Engineer: The target is cell division protein SepF from an unclassified Candidatus Margulisiibacteriota organism: MMENAKAFFGLDLDITGSKQTTRPVAQISIIEPRSFLEAESIASLLLDRTPVLINLAHIDDHEGNRLLEFLAGSLFAIDGEMVRVSKLIYLTSPSSTAINYVEKSQ

The starting nanobody, numbered sequentially along its chain, is: QVQLVESGGGLVQAGGSLRLSCVVSGSSPIVFFTGWYRQAPGKQRELVAAINSEGSTYYVDSVKGRFTISKDNAKKTVYLQMNSLKPEDTADYFCNLYILDTRLRNVWGQGTQVTVSS

Predicted structure:
Amino acid sequence: MMENAKAFFGLDLDITGSKQTTRPVAQISIIEPRSFLEAESIASLLLDRTPVLINLAHIDDHEGNRLLEFLAGSLFAIDGEMVRVSKLIYLTSPSSTAINYVEKSQ
Amino acid sequence: QVQLVESGGGLVQAGGSLRLSCVVSGSSPIVFFTGWYRQAPGKQRELVAAINSEGSTYYVDSVKGRFTISKDNAKKTVYLQMNSLKPEDTADYFCNLYILDTRLRNVWGQGTQVTVSS
Repeated sequence: MMENAKAFFGLDLDITGSKQTTRPVAQISIIEPRSFLEAESIASLLLDRTPVLINLAHIDDHEGNRLLEFLAGSLFAIDGEMVRVSKLIYLTSPSSTAINYVEKSQ
Repeated sequence: QVQLVESGGGLVQAGGSLRLSCVVSGSSPIVFFTGWYRQAPGKQRELVAAINSEGSTYYVDSVKGRFTISKDNAKKTVYLQMNSLKPEDTADYFCNLYILDTRLRNVWGQGTQVTVSS
């Protein structure tokens, strides 16, 4: 439904190149990006239905924020989720399910 | 906590114009974009126009050239200028922010009704 919005949200990725037709039992990729240049590869994992935990410890604040903005647009277009786990750690998911805070509020 | 209040809706004849306003108040989460959605009776809510932090805009094809989204950061206000209105534009119009606080999520206003008579 949001395909006509892809250009606005920065999702001009080659989805045929990012597809994986066979998937193992559910997996999560953990990525420690070093620059904004990795934004498209992370988005490709999300387009391929792989949740990604992102650790911004190795990237400066400015590039980290740019990365988060790019991924927020990508996630919007695919109805995905992003949750801040801590100051520098974000969990992203391509589906509307499965991100649950255990004991985060009483 | 962020809150959105829309205004500027009403009854207008086809060919007329309206300007919708959305005032943003409350906490300052990270805002990725702000937009206007509309929902006609019996239909799903659709994105009409959006503007991101860098000023880039999106419009659904049916409103291109007729509607203009803009924002005034000093007033924390987002506008939708609607020109050359058609009966098919009749809908409840909702202001929206796409933000990150603890989670990436949408924040909605209560809506303002636009009715275009033929």

Analyst: All structures and binding effects here are computed predictions, not experimental findings.

Engineer: The first variant has methionine in place of Ile30, a CDR1 residue that only grazes target Arg84. What's the effect on binding?

Analyst: Positive in the prediction, so this becomes the baseline. Met30 rests against Leu68 on a target helix, probably because its longer, flexible chain reaches a hydrophobic surface that isoleucine misses.

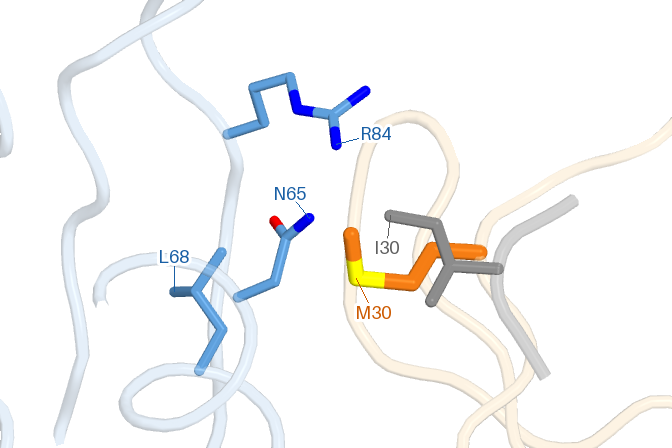
Methionine (orange) in place of Ile30 (gray), with target Asn65, Leu68 and Arg84 in blue. In every panel, a dashed line is a polar contact in that particular model; the discussion ignores those that don't recur across predictions.

Engineer: Tighter or looser binding with arginine in place of that Met30, next to target Leu68?

Analyst: Neither, really, in the prediction, so methionine stays. Arginine still meets Leu68 and adds hydrogen bonds to target Asn65. Reach may be what counts, with the new bonds merely repaying the cost of drawing a charge out of water.

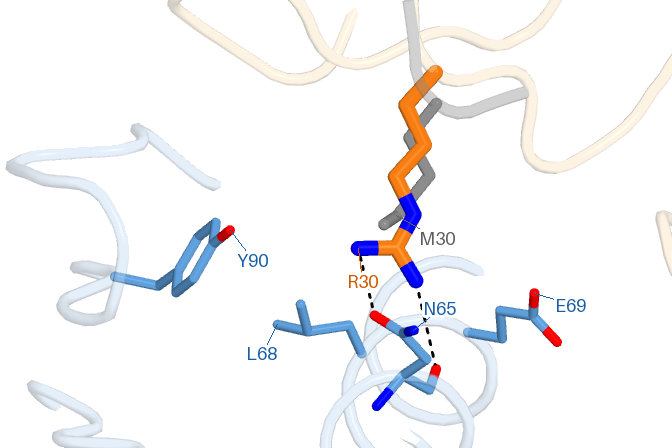
Arginine in place of Met30, with target Asn65, Leu68, Glu69 and Tyr90.

Engineer: In CDR2, Ile51 brushes target Phe8, and Tyr58 lies against target Ala5 and Phe8. Would arginine in place of Ile51 and phenylalanine in place of Tyr58 be worth keeping?

Analyst: Not especially; predicted binding barely changes, and the baseline stands. Neither new residue keeps a steady contact, suggesting that the old ones contribute little.

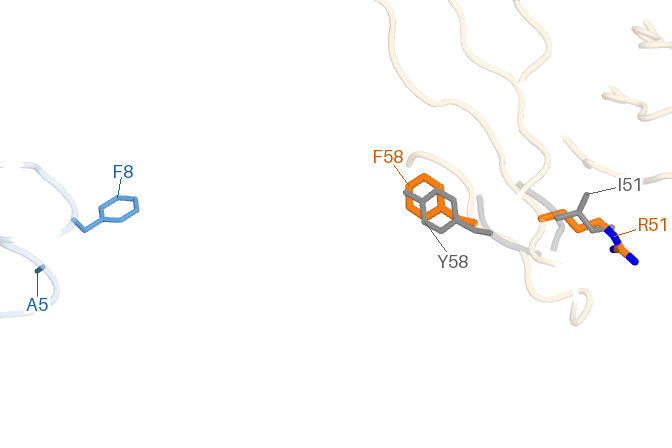
Phenylalanine in place of Tyr58 and arginine in place of Ile51, with target Ala5 and Phe8.

Engineer: Thr57 in CDR2 skims target Phe8, while Leu100 in CDR3 sits against target Met82 and Tyr90. Does methionine in place of Thr57, with tyrosine in place of Leu100, reduce affinity?

Analyst: Yes, predicted affinity falls sharply, and both are dropped. No reliable bound arrangement emerges. Tyrosine may be too bulky for leucine's spot on the target's strands, but the two changes aren't separated.

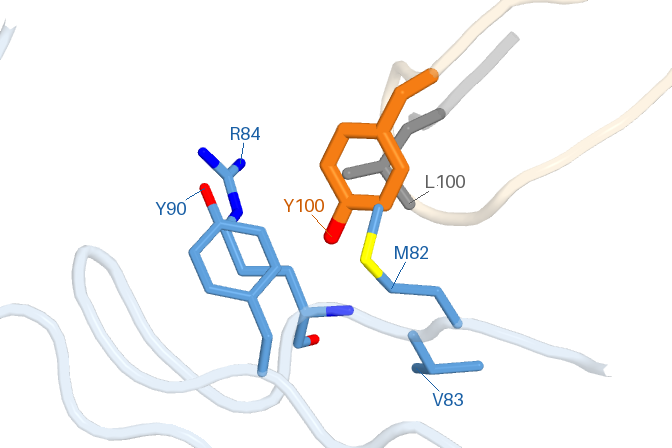
Tyrosine in place of Leu100, with target Met82, Val83, Arg84 and Tyr90.

Engineer: What's the effect of glutamate in place of Phe33, the CDR1 ring touching target Phe8, Phe9 and Phe76?

Analyst: Negative in the model, so Phe33 stays. Glutamate finds no lasting partner, and binder Leu47, Ala50 and Asn52 lose contacts too, although binder Tyr98 gains a hydrogen bond. A carboxylate probably suits these aromatic surroundings poorly.

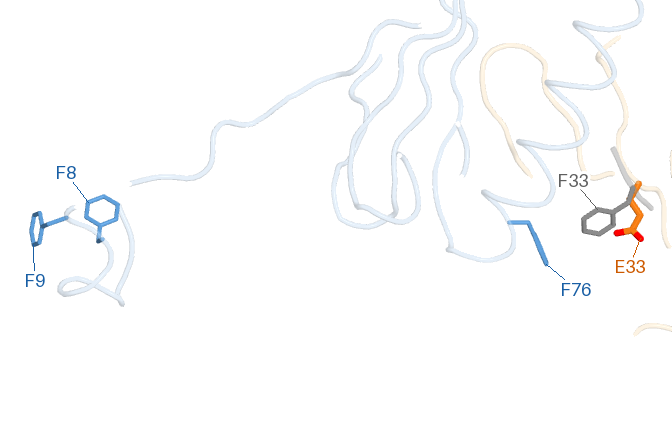
Glutamate in place of Phe33, with target Phe8, Phe9 and Phe76.

Engineer: Asn52 in CDR2 touches target Phe8. Tyr98 in CDR3 contacts target Ala72 and Phe76, and hydrogen-bonds to the latter's backbone. Tighter or looser with methionine in place of each?

Analyst: Much looser, by prediction, and neither is kept. The binder can't be placed with confidence. Losing the tyrosine's ring and bond is only one possibility, since either methionine could be responsible.

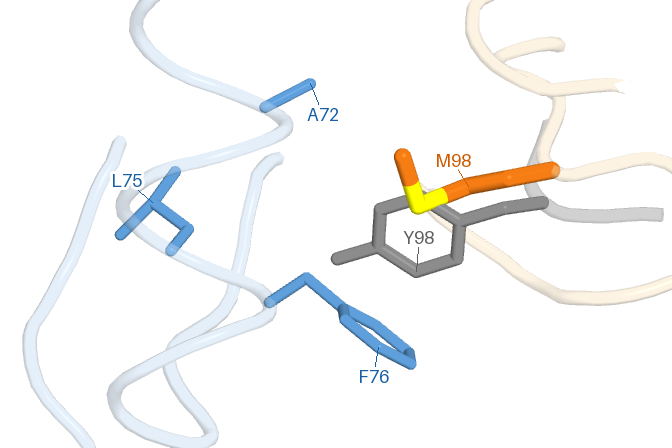
Methionine in place of Tyr98, with target Ala72, Leu75 and Phe76.

Engineer: Take phenylalanine in place of Thr57, near target Phe8, and tyrosine in place of Thr102. That CDR3 threonine touches target Tyr101 and pairs backbone to backbone with target Arg84. Worth adopting?

Analyst: Not especially; computed binding is about level, so the baseline holds. Phe57 has no steady partner, and a few contacts vanish, including that with Tyr101. The Arg84 hydrogen bond survives, presumably because it needs no particular side chain.

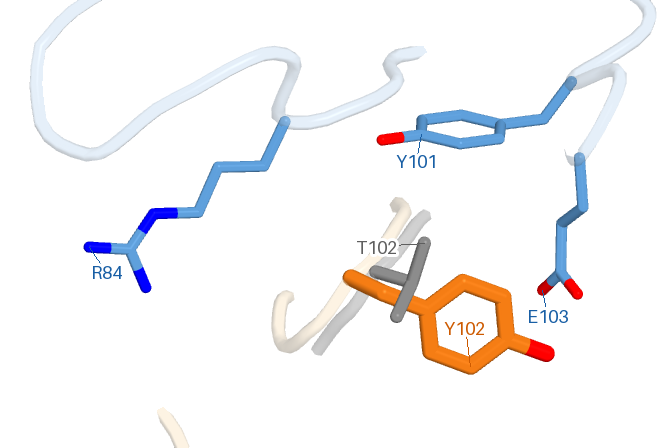
Tyrosine in place of Thr102, with target Arg84, Tyr101 and Glu103.

Engineer: Does affinity drop with lysine in place of Tyr98, which touches target Ala72 and Phe76, plus glycine in place of Thr102, beside target Arg84 and Tyr101?

Analyst: No, predicted affinity rises, and both join the baseline. Lys98 lies against Phe76, as binder Leu104 and Asn106 now do, and Gly102 keeps the Arg84 bond. Binder Phe33 trades Phe76 for target Gly73, and binder Glu54 is no longer near the like charge of target Glu69. This repacking may explain the gain, but neither change can take sole credit.

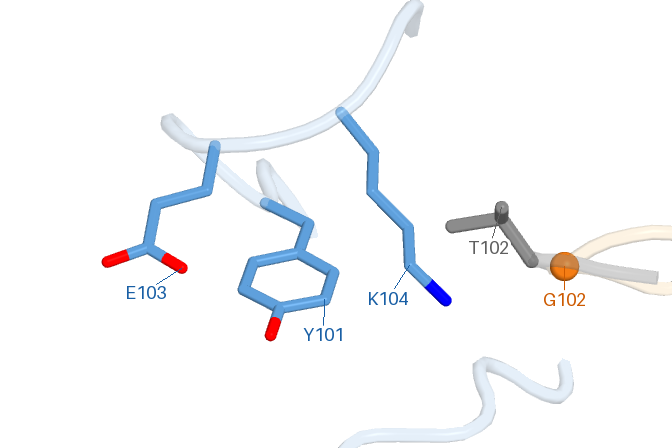
Glycine in place of Thr102, with target Tyr101, Glu103 and Lys104.

Engineer: What's the effect of alanine in place of Pro29 and isoleucine in place of Val31, two CDR1 residues without steady target contacts?

Analyst: Neutral, as modelled, and neither is carried forward. The replacements don't engage the target either, which likely explains it.

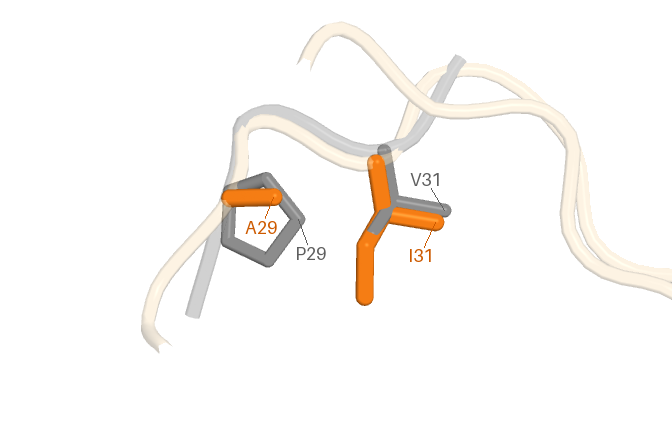
Alanine in place of Pro29 and isoleucine in place of Val31, with the old binder overlaid on the new pose.

Engineer: Tighter or looser with asparagine in place of Phe33, now resting on target Glu69 and Gly73?

Analyst: Far looser, the prediction says, so Phe33 remains. Asparagine only brushes target Phe8 and Phe9, and binder Asn106 loses target Phe76. As with glutamate, a polar side chain seems unable to replace the broad hydrophobic ring.

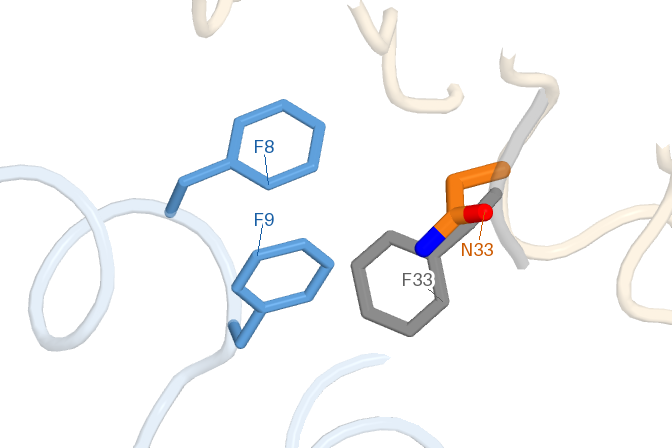
Asparagine in place of Phe33, with target Phe8 and Phe9 and the old binder overlaid.

Engineer: Its neighbor Phe32 covers Leu68, Glu69 and Ala72 on the target helix. Would leucine in place of Phe32 be worth keeping?

Analyst: No, expected binding declines steeply. Leucine retains only Glu69. Being hydrophobic is apparently not enough, and spanning this turn of helix probably takes the ring's size and shape.

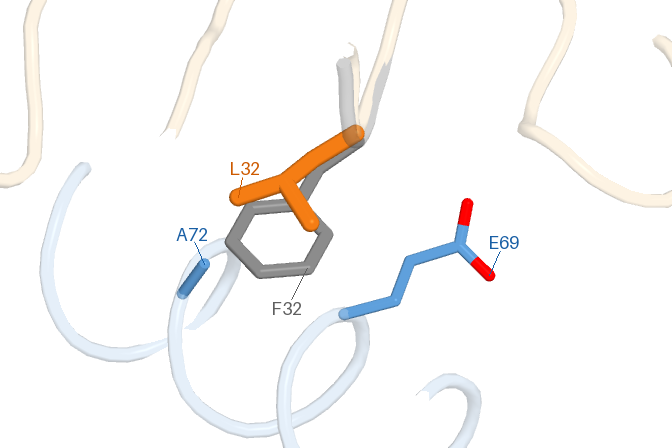
Leucine in place of Phe32, with target Glu69 and Ala72 and the old binder overlaid.

Engineer: Val31 has no stable hold on the target. Does isoleucine in place of Val31, by itself, reduce affinity?

Analyst: No, it leaves predicted affinity about as is, and valine stays. The extra carbon seems to have nothing on the target to meet.

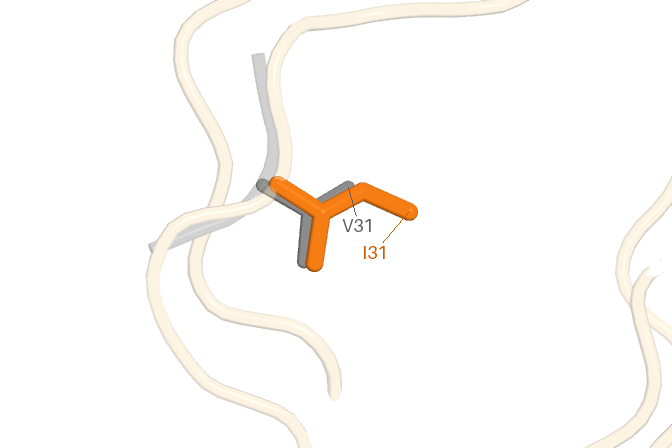
Isoleucine in place of Val31, with the old binder overlaid on the new pose.

Engineer: What's the effect of glutamine in place of Lys98, the CDR3 residue lying against target Phe76?

Analyst: Strongly negative in the model, so lysine stays. Glutamine touches target Ala72 instead, and binder Leu104 also loses its contact with Phe76. Lysine's long, slender chain may fit along that ring, and support the packing around it, in a way the shorter amide can't.

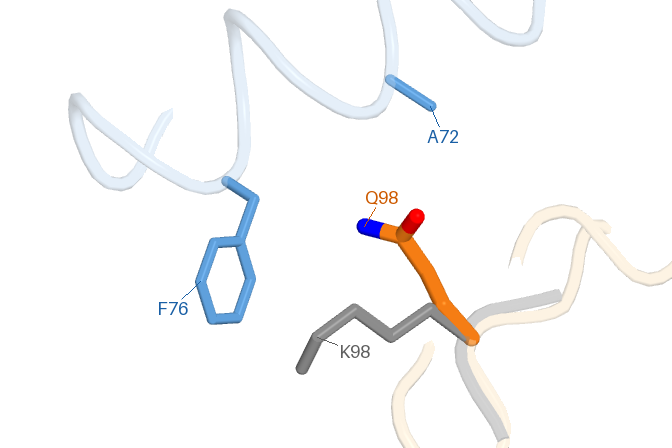
Glutamine in place of Lys98, with target Ala72 and Phe76 and the old binder overlaid.

Engineer: In CDR3, Gly102 bonds to the backbone of target Arg84, and Arg105 grazes target Phe76. Tighter or looser with isoleucine in place of Gly102 and glutamate in place of Arg105?

Analyst: Looser, by prediction, so both are set aside. Ile102 keeps the backbone bond and touches target Tyr101, while Glu105 still grazes Phe76. The contacts don't explain the decline, and either change could be behind it.

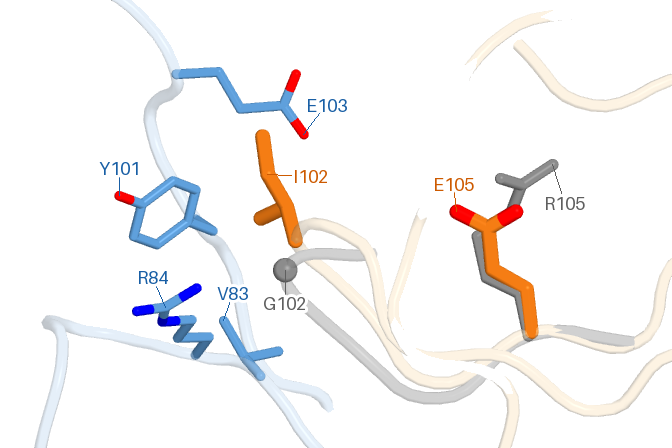
Isoleucine in place of Gly102 and glutamate in place of Arg105, with target Val83, Arg84, Tyr101 and Glu103 and the old binder overlaid.

Engineer: Glu54 in CDR2 leans on target Arg66, and Arg105 has just that light contact with target Phe76. Would a variant with threonine in place of Glu54 and phenylalanine in place of Arg105 be worth keeping?

Analyst: No, computed binding is much weaker. Thr54 lets go of Arg66, and Phe105 gets no more purchase on Phe76 than arginine does. Both variants that replace Arg105 fare worse, hinting that it matters, but each includes another change.

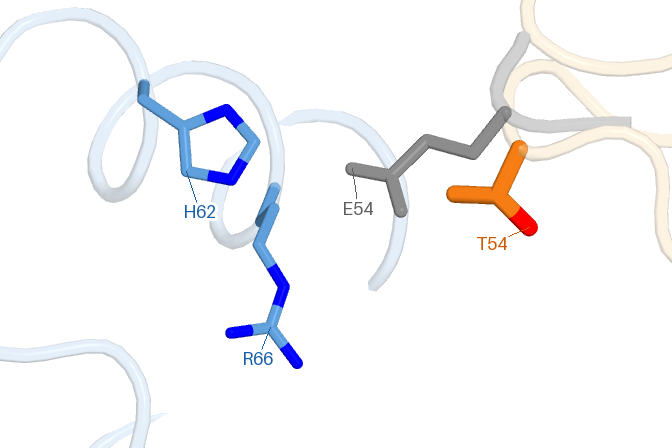
Threonine in place of Glu54, with target His62 and Arg66.

Engineer: Does glycine in place of that same Glu54, beside target Arg66, reduce affinity?

Analyst: No, predicted affinity is about the same, and the baseline keeps glutamate. Glycine makes no lasting contact, so touching Arg66 appears dispensable. Losing that contact is therefore unlikely to explain the previous variant's large drop.

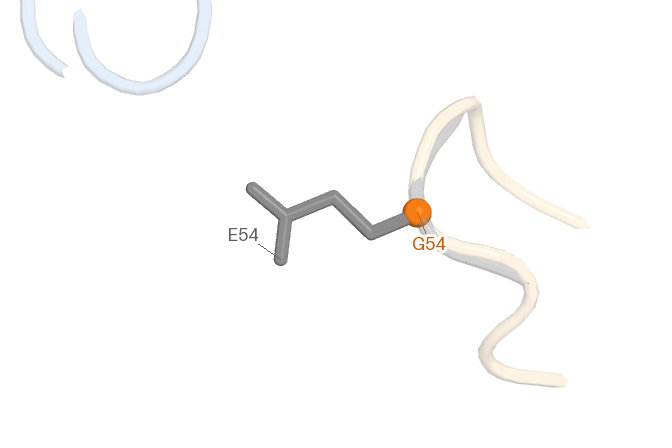
Glycine in place of Glu54, with the old binder overlaid on the new pose.

Engineer: And what's the effect of aspartate in place of Glu54, putting the same charge on a shorter chain by target Arg66?

Analyst: Negative, as modelled, so it isn't adopted. Asp54 has no steady partner, and the binder shifts on the target. Binder Phe32, Phe33 and Asn106 lose target Leu68, Gly73 and Phe76, respectively. Since glycine is tolerated, the trouble may be a carboxylate held close to the backbone, where it could disturb how the loop sits.

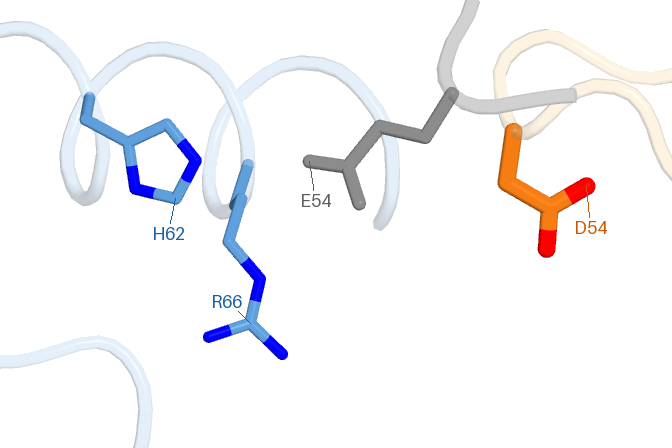
Aspartate in place of Glu54, with target His62 and Arg66.

Engineer: Ala50 in CDR2 now has no regular target contact, while Asn106 in CDR3 rests on target Phe76. Tighter or looser with isoleucine in place of Ala50 and glutamine in place of Asn106?

Analyst: Tighter in the prediction, and both enter the baseline. Ile50 has no steady target contact either, and Gln106 still rests on Phe76, so the contacts don't reveal why. Glutamine might fit the ring better, or isoleucine might brace the neighboring binder loops, but their effects can't be told apart.

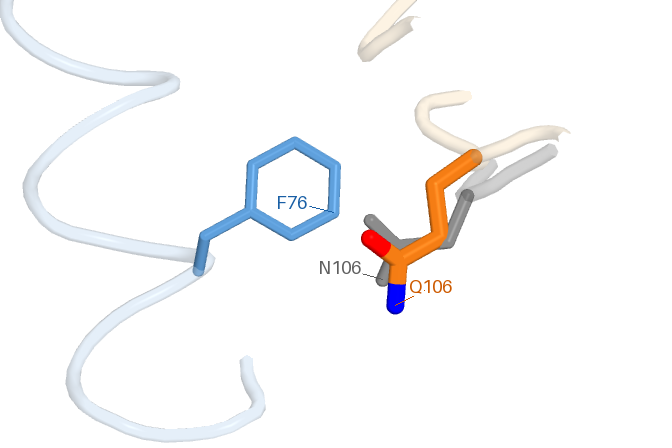
Glutamine in place of Asn106, with target Phe76.

Engineer: Lys98 still lies against target Phe76. If arginine in place of Lys98 were adopted, would it be worth keeping?

Analyst: No, predicted binding declines. Arginine keeps the Phe76 contact, while binder Phe33 and Ile50 pick up target Phe9, and binder Leu47 picks up target Leu11. Those additions don't account for a loss. Positive charge alone is apparently insufficient, and arginine's wider tip may fit less well than lysine's.

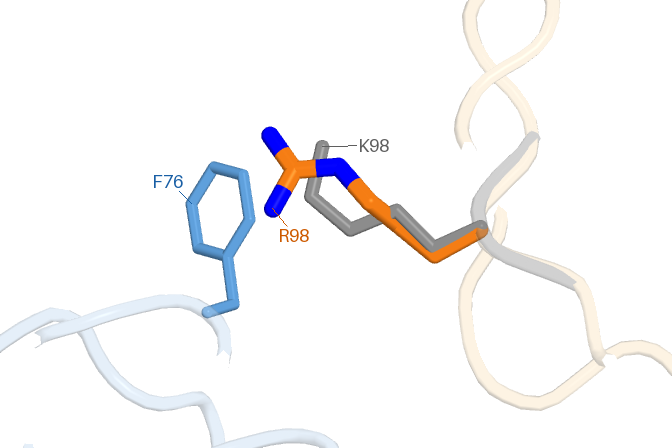
Arginine in place of Lys98, with target Phe76 and the old binder overlaid.

Engineer: Which design comes out best overall?

Analyst: The baseline carrying Met30, Ile50, Lys98, Gly102 and Gln106. It has a confidently modelled interface and is predicted to bind far better than the start. Its sequence is: QVQLVESGGGLVQAGGSLRLSCVVSGSSPMVFFTGWYRQAPGKQRELVAIINSEGSTYYVDSVKGRFTISKDNAKKTVYLQMNSLKPEDTADYFCNLKILDGRLRQVWGQGTQVTVSS

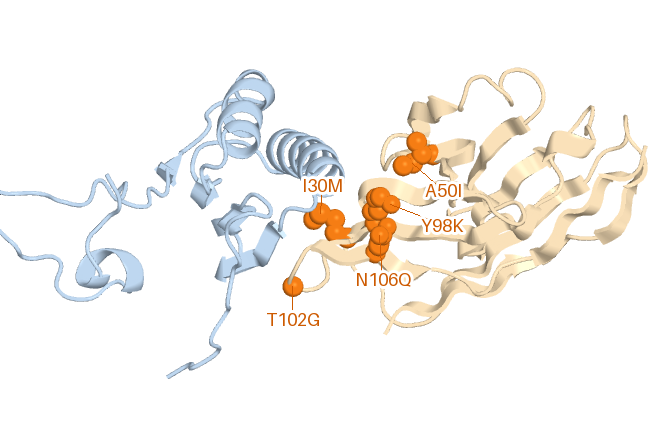
The whole final complex, with the target pale blue, the binder pale orange and the side chains that differ from the start as orange spheres.

Engineer: What does this target want from a binder?

Analyst: The predictions favor covering the target helix from Leu68 to Phe76 while pairing with the nearby strand. On the helix, they favor phenylalanine at binder positions 32 and 33, and a long side chain, methionine or arginine, at 30. Binder Asn52 and Ser53 add hydrogen bonds to target Glu69, and binder Lys98, Leu104 and Gln106 gather around target Phe76.

Along the strand, binder Gly102 and Leu104 make backbone hydrogen bonds with target Arg84 and Met82, respectively. Binder Leu100 supplies a hydrophobic contact with target Met82 and Tyr90, and binder Arg103 forms a salt bridge with target Glu81. No variant tests these strand contacts singly, so their importance is inferred from the modelled structure.

The predictions argue against polar residues at 33, leucine at 32, glutamine or arginine at 98, and aspartate at 54. Tyrosine at 100, methionine at 52 or 98, and replacing Arg105 are suspect too, though only from paired changes. Conservative changes at 29 and 31 offer little, and extra contacts with the target's N-terminal stretch don't guarantee better predicted binding.